Designing a small binder for a PHF5-like protein from Giardia

A tyrosine, the only aromatic residue of the site, sat on a loop beside a run of charged side chains and a helix bearing a methionine and a leucine. That was the surface we had to work with on our target, the PHF5-like protein of Giardia intestinalis.

The target sequence, possibly one domain of the protein: MNSLQVCRGYTGSFVGHVCSSCEGRCVSCEASERGAASCRVAQICRVCSQRPRRACVLCGLPGTTLAYYCERCVMLEKDRDGCPVRISE

The starting design, a minibinder of 91 residues: SDSVKIKKMEVIEGPKRKIVEIEFEDGKAINFVLRRNGELVVYAEDKRNGIMPKEVFRATKDGIEINVENVFLLSPEQLKIALEKAREILQ

The two are predicted to dock like this:
């Protein structure tokens, strides 16, 4: 069973991406049903930005579109505290 | 009653914030956002009725500021729980 942790490293100017199957999902709560998942573009830390092929924040497959936080998570300040990249450990 | 039964509790600790969420069985949820400067901002939402998060109060070690427009989103019992949790977090 894959166990995922969230990076939480300091973010900078690098933006995250998601694969086509994760498009529309909030990178914090992972829900797509709570309004527009495209509320705020998700930033990632430098280390995670070095992963090949713009690896998806949520699953690690090659990314195709920008990653976002949903409105609920932005309102709750969950979009502002560390790299949201899931790390397989 | 369901308004005081906790369905789940979640903690997010990042480099700049700690966020604690308490969700009650009645669909209300409270998020406690502790910022680096020591200010705690507390949001309530009603997930079952589609009410998005609203600030109900904020606090520091020195005092509390209540948002009177939003504080009644929480029942008196839920507000008591929120105030007790806020005190614990600010300790």
């Amino acid at each position: 069973m894959n166990s995922l942790q969230v990076c939480r490293g300091y973010t900078g100017s690098f933006v995250g991406h998601v694969c086509s199957s994760c498009e529309g999902r909030c990178v914090s709560c992972e829900a797509s049903e709570r309004g527009a998942a495209s509320c705020r573009v998700a930033q990632i830390c430098r280390v995670c930005s070095q992963r090949p092929r713009r690896a998806c924040v949520l699953c690690g497959l090659p990314g195709t579109t920008l990653a976002y936080y949903c409105e609920r998570c932005v309102m709750l300040e969950k979009d502002r505290d560390g790299c949201p990249v899931r790390i397989s450990e | 009653s369901d308004s005081v039964k906790i369905k789940k509790m979640e903690v997010i600790e990042g480099p700049k914030r700690k966020i604690v969420e308490i969700e009650f069985e009645d669909g209300k949820a409270i998020n406690f956002v502790l910022r680096r400067n020591g200010e705690l901002v507390v949001y309530a939402e009603d997930k079952r009725n589609g009410i998005m998060p609203k600030e109900v109060f904020r606090a520091t070690k020195d005092g509390i500021e209540i948002n009177v427009e939003n504080v009644f989103l929480l029942s008196p019992e839920q507000l008591k729980i929120a105030l007790e949790k806020a005190r614990e977090i600010l300790q």

Structures and outcomes alike were computed, so every statement about binding is a prediction from a modeled interface.

On the target, the helix presented E71, R72, M75 and L76, while loops supplied R8, G9, Y10, E77, K78, R80, D81 and G82. The binder faced them with a sheet and its adjoining loops. A script chose the substitutions and built each mutant from the best design so far, which I will call the working design.

1. We began with K16F, in a binder loop where the lysine only grazed the target's Y10. With this substitution, predicted affinity rose. The phenylalanine lay against Y10 and its backbone formed a hydrogen bond with the target's D81, while the binder's P15 gained contact with the target's R8. An aromatic ring probably offered the tyrosine a better nonpolar surface than lysine had. This mutant became the working design.

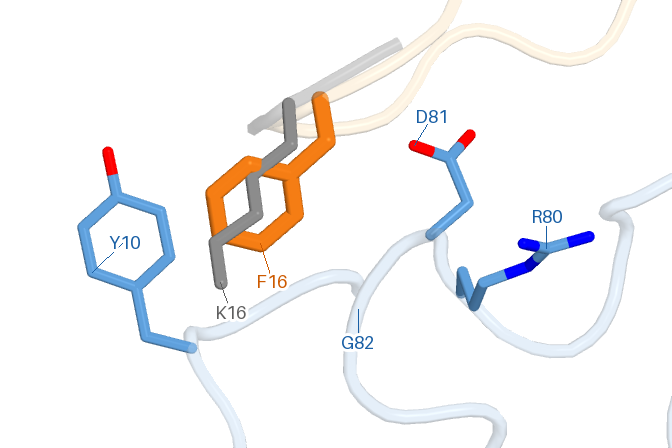
K16F near the target's Y10, R80, D81 and G82, with the old side chain gray, the new one orange and target residues blue. In every panel, a dashed line is a polar contact in that particular model; the text goes by what most predictions agree on, which may be fewer bonds.

2. Next came F16M with E45D. The binder's F16 had touched Y10 and D81, and its E45, on the fourth strand, had rested against the target's R72 in a salt bridge. The predicted affinity conferred by the pair exceeded that of the working design. Yet M16 merely brushed Y10 and R80, and D45 kept only the salt bridge. These sparser contacts did not explain the gain, and neither substitution could be credited alone. Both were carried forward.

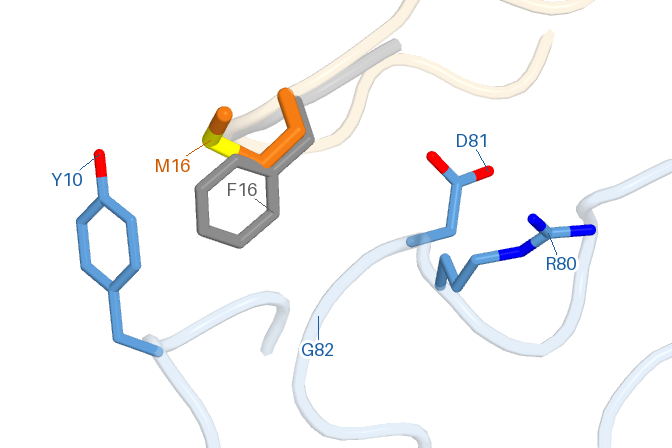
F16M near the target's Y10, R80, D81 and G82.

3. A29E replaced an alanine on the binder's third strand that just reached the target's R72. In the model, it appeared to impair binding. E29 formed a salt bridge with R72, but the binder's E21 lost its own bridge to that arginine, and its I12 left the target's K78. The new acid may simply have competed for a partner that was already served. We kept the working design.

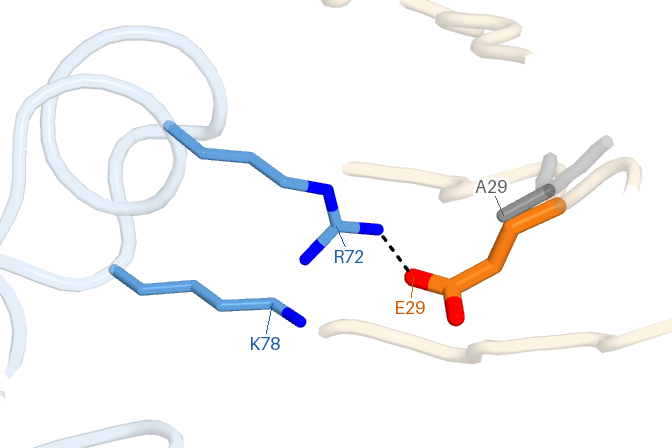
A29E near the target's R72 and K78.

4. Y43H and P53L came together. On the binder's fourth strand, Y43 had leaned on the target's L76 and made a hydrogen bond to E77; the loop residue P53 had nestled against R72, M75 and L76 of the target helix. This mutant was predicted to perform far worse than the working design. No reliable bound arrangement emerged, leaving no new contacts to read. Both substitutions altered side chains around L76, so either could have disturbed the fit there.

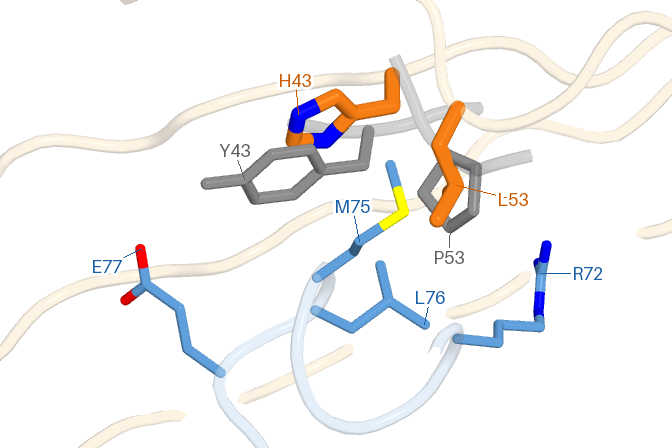
P53L and Y43H near the target's R72, M75, L76 and E77.

5. I19R changed a residue on the binder's second strand that had lain against the target's K78. Predicted affinity held roughly steady. The arginine kept that contact and formed a salt bridge with D81, but brought its positive charge close to the target's R8 and K78. The binder's R17 traded its salt bridge with E77 for one with D81, and its I12 and N31 both let go of K78. Gains and losses seemed to cancel, and the working design stayed.

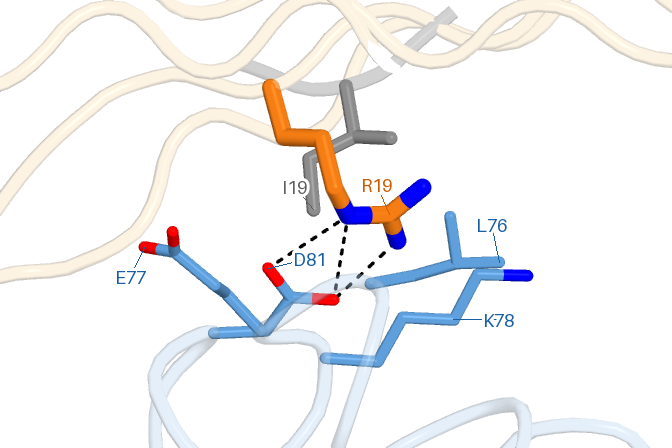
I19R near the target's L76, E77, K78 and D81.

6. P15G and P53M replaced two loop prolines of the binder, the first touching the target's Y10, D81 and G82, the second its R72, M75 and L76. The modeled affinity of this mutant trailed far behind that of the working design, and the binder could not be placed with confidence. Proline restrains the backbone as well as providing nonpolar surface, so either loop may have loosened. We could not divide the blame.

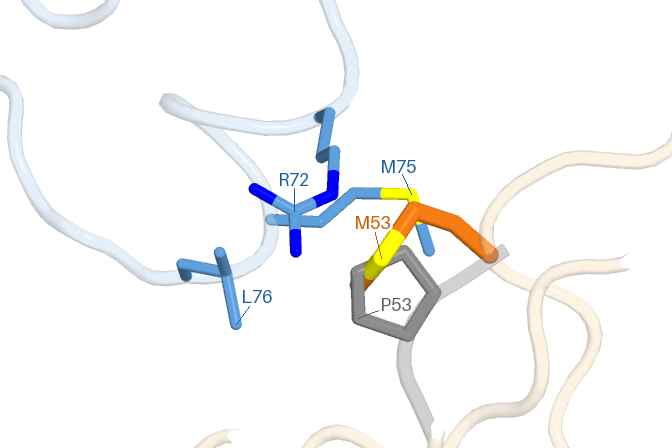
P53M near the target's R72, M75 and L76.

7. P53D changed only the binder proline that sat against R72, M75 and L76. It appeared to impair predicted binding severely, leaving no trustworthy complex. An aspartate might in principle have paired with the target's R72, but it also put a charge beside a methionine and a leucine and removed the proline ring. A substitution at this position was evidently enough, by itself, to upset the model.

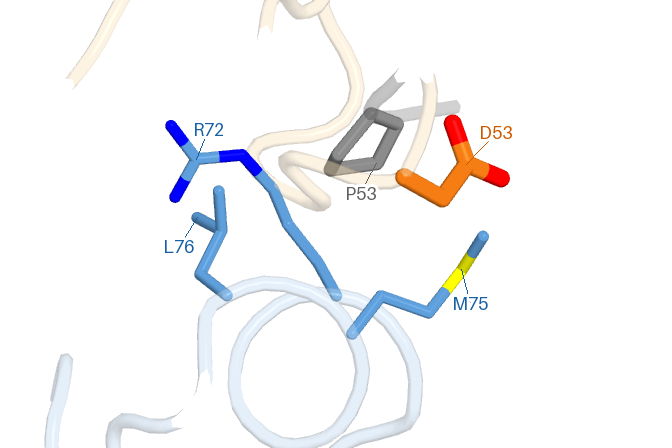
P53D laid onto the earlier design's pose, near the target's R72, M75 and L76.

8. I12L altered the binder's first strand, where isoleucine had touched the target's K78. The mutant was predicted to perform about on par with the working design. Leucine settled against the target's R8 instead. Both lysine and arginine have nonpolar stems, so one modest contact probably replaced another. We retained the isoleucine.

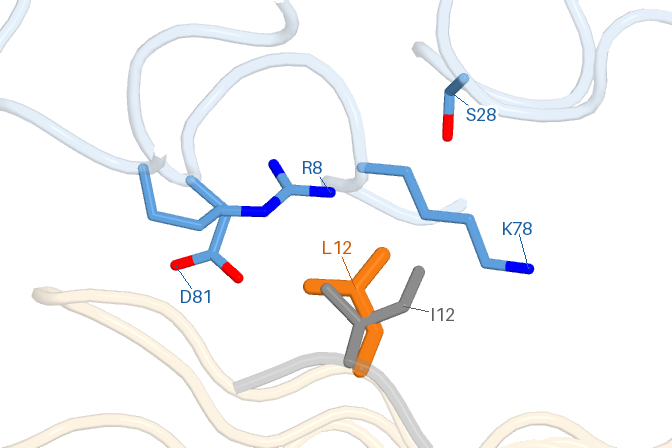
I12L near the target's R8, S28, K78 and D81.

9. R35K, Y43K and P53N were combined. R35, on the binder's third strand, had formed a salt bridge with the target's E77, Y43 had engaged L76 and E77, and P53 had rested on the helix. Predicted affinity fell sharply, and no dependable pose was found. Lysine preserved the charge at 35, but the other substitutions put polar groups where rings had covered L76. That was a plausible cause, although losing the proline might have sufficed.

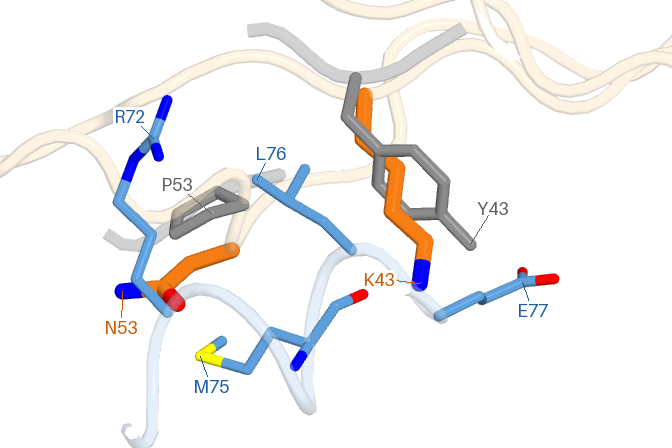
Y43K and P53N laid onto the earlier design's pose, near the target's R72, M75, L76 and E77.

10. R35Q, D45N and P53V changed the binder's salt-bridge partners for the target's E77 and R72, along with the proline against the helix. The predicted affinity they conferred lay far below that of the working design, with the binder's placement unresolved. Neutral amides cannot form salt bridges, which may have mattered. With P53 also replaced, however, this mutant could not tell us what those bridges were worth.

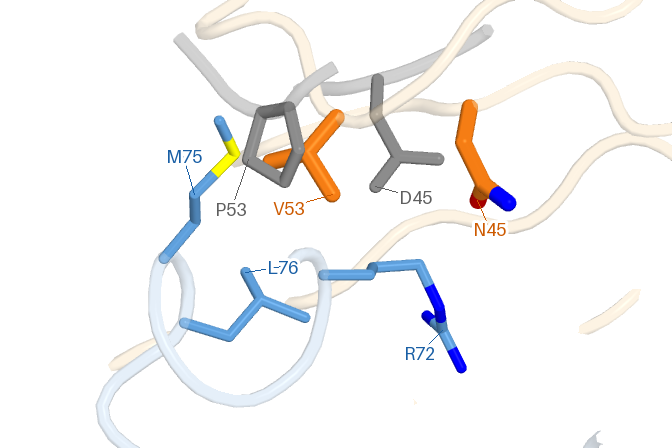
P53V and D45N near the target's R72, M75 and L76.

11. M16L came with N31L. The binder's M16 had lightly touched Y10 and R80, while N31, on its third strand, had contacted the target's L76 and made a hydrogen bond to K78. The pair appeared to weaken modeled binding greatly, and no convincing complex formed. I would suspect N31L, since leucine brought a bulkier, nonpolar group into the middle of the interface, but neither substitution was tested alone.

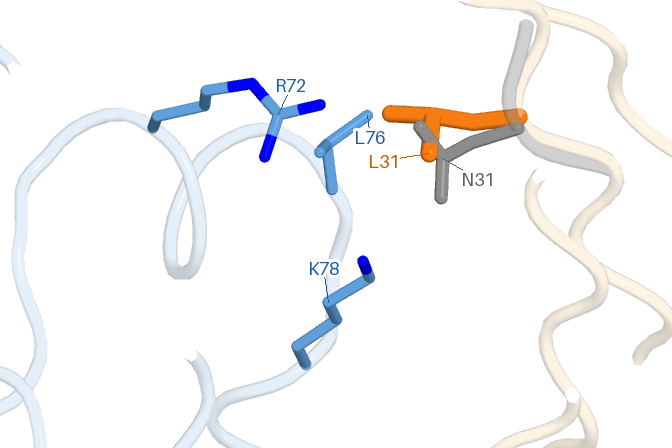
N31L laid onto the earlier design's pose, near the target's R72, L76 and K78.

12. P53A put a small, uncharged residue in place of the binder proline touching R72, M75 and L76. Against the target, this mutant was predicted to perform far worse than the working design, again without a credible pose. Alanine added neither charge nor bulk, so those could not be the whole explanation at this position. The proline's particular shape, or its hold on the loop backbone, best fitted all the replacements tried.

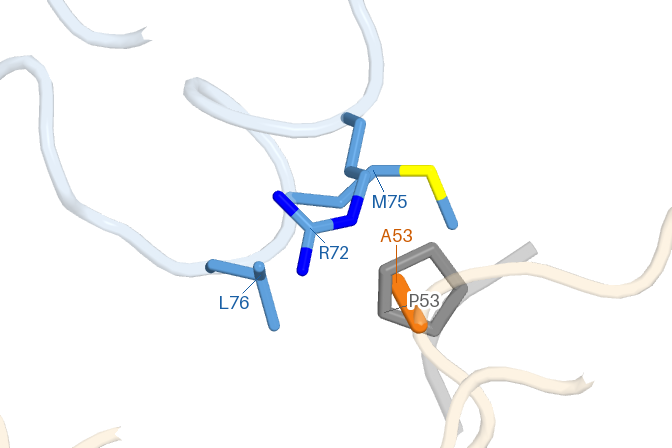
P53A near the target's R72, M75 and L76.

13. I19V was paired with A29E, at binder positions that had contacted the target's K78 and skimmed its R72, respectively. Predicted affinity dropped steeply. V19 only grazed D81, and E29 found no lasting partner. The binder's I12 and N31 lost K78 and its E21 lost R72, although P15 and M16 gained contacts with the target's Y10. Because A29E alone had cost less, the shorter side chain at 19 probably added to the damage by leaving K78 uncovered.

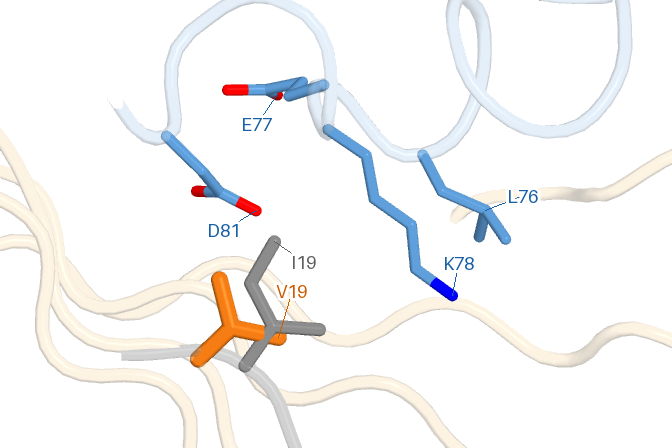
I19V near the target's L76, E77, K78 and D81.

14. R17E reversed a charge in a binder loop. The arginine had formed a salt bridge with the target's E77, touched D81 and made a hydrogen bond to the backbone of R80, despite lying near that residue's positive charge. The mutant's predicted affinity fell far short of the working design's, and the model settled on no reliable pose. A glutamate between E77 and D81 was probably repelled by both.

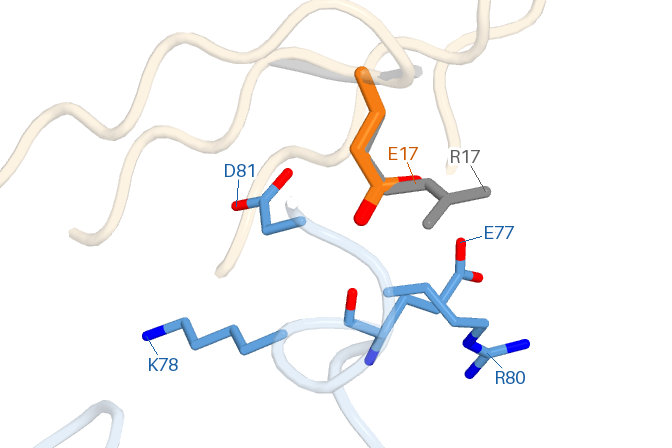
R17E laid onto the earlier design's pose, near the target's E77, K78, R80 and D81.

15. G14R came with V33D. The binder's loop glycine had made slight contact with the target's R8 and D81, and V33, on the third strand, had lain against E77. Together they appeared to impair predicted binding heavily. R14 gained a salt bridge and a backbone hydrogen bond with D81 but crowded the like-charged R8, and D33 held no steady contact. The binder's R17 made new polar contacts, while its P15 lost Y10 and G82 and its I12 lost K78. Either a displaced loop or an acid facing E77 could have outweighed the gains.

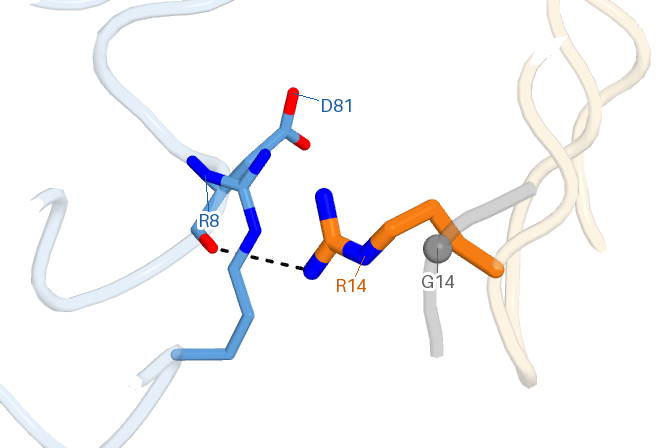
G14R near the target's R8 and D81, with the old binder laid onto the new pose.

16. R17L, I19R and D45E were made together. The binder's R17 had engaged the target's E77, R80 and D81, I19 had touched K78, and D45 had paired with R72. This mutant was predicted to perform better than the working design. L17 lay against R80, and the restored E45 kept the bridge to R72. R19 touched K78, formed a salt bridge with D81 and made hydrogen bonds to the backbone of L76 and E77. The binder's Y43 added contact with E77, though I12 and N31 lost K78 and E21 lost R72. Since I19R alone had changed little, removing the neighboring arginine may have eased repulsion and let R19 settle, but no mutant isolated that effect. All three substitutions were kept.

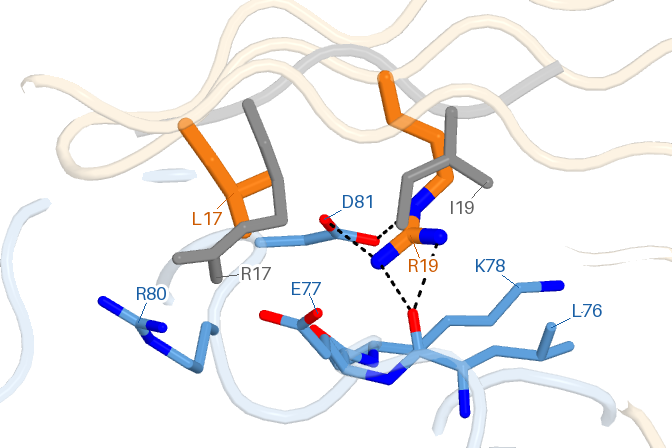
I19R and R17L near the target's L76, E77, K78, R80 and D81.

That last mutant was the best overall, with a confidently modeled interface and far better predicted binding than the starting design. Its net substitutions were K16M, R17L and I19R.

The final sequence: SDSVKIKKMEVIEGPMLKRVEIEFEDGKAINFVLRRNGELVVYAEDKRNGIMPKEVFRATKDGIEINVENVFLLSPEQLKIALEKAREILQ

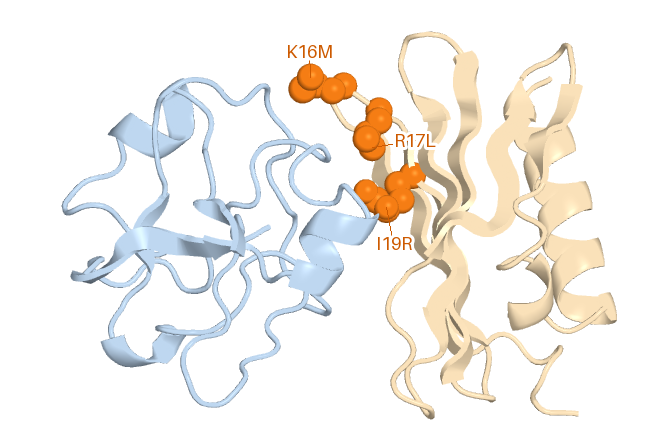
The whole final complex, with the target pale blue, the binder pale orange and side chains that differ from the start as orange spheres.

So what did this target want? Along its helix, the predictions most clearly favored proline at binder position 53, against R72, M75 and L76, with M52 alongside. The best design also kept N31 and Y43 on the target's L76, and P15 and R36 at its Y10, though none of these was tested alone. At 16, the predictions preferred phenylalanine to lysine, and accepted methionine alongside another substitution.

For the target's charges, the favored arrangement was an acid at binder position 45 for R72, E21 for K78 and R35 for E77, with arginine at 19 reaching D81 and the loop backbone, accompanied by leucine at 17 against R80. Isoleucine and leucine served about equally at 12. The predictions argued against replacing P53, adding an acid at 17 or 29 and, less certainly, shortening the side chain at 19 or putting an acid at 33. A new salt bridge was no guarantee of a predicted gain when neighboring contacts were lost along the way.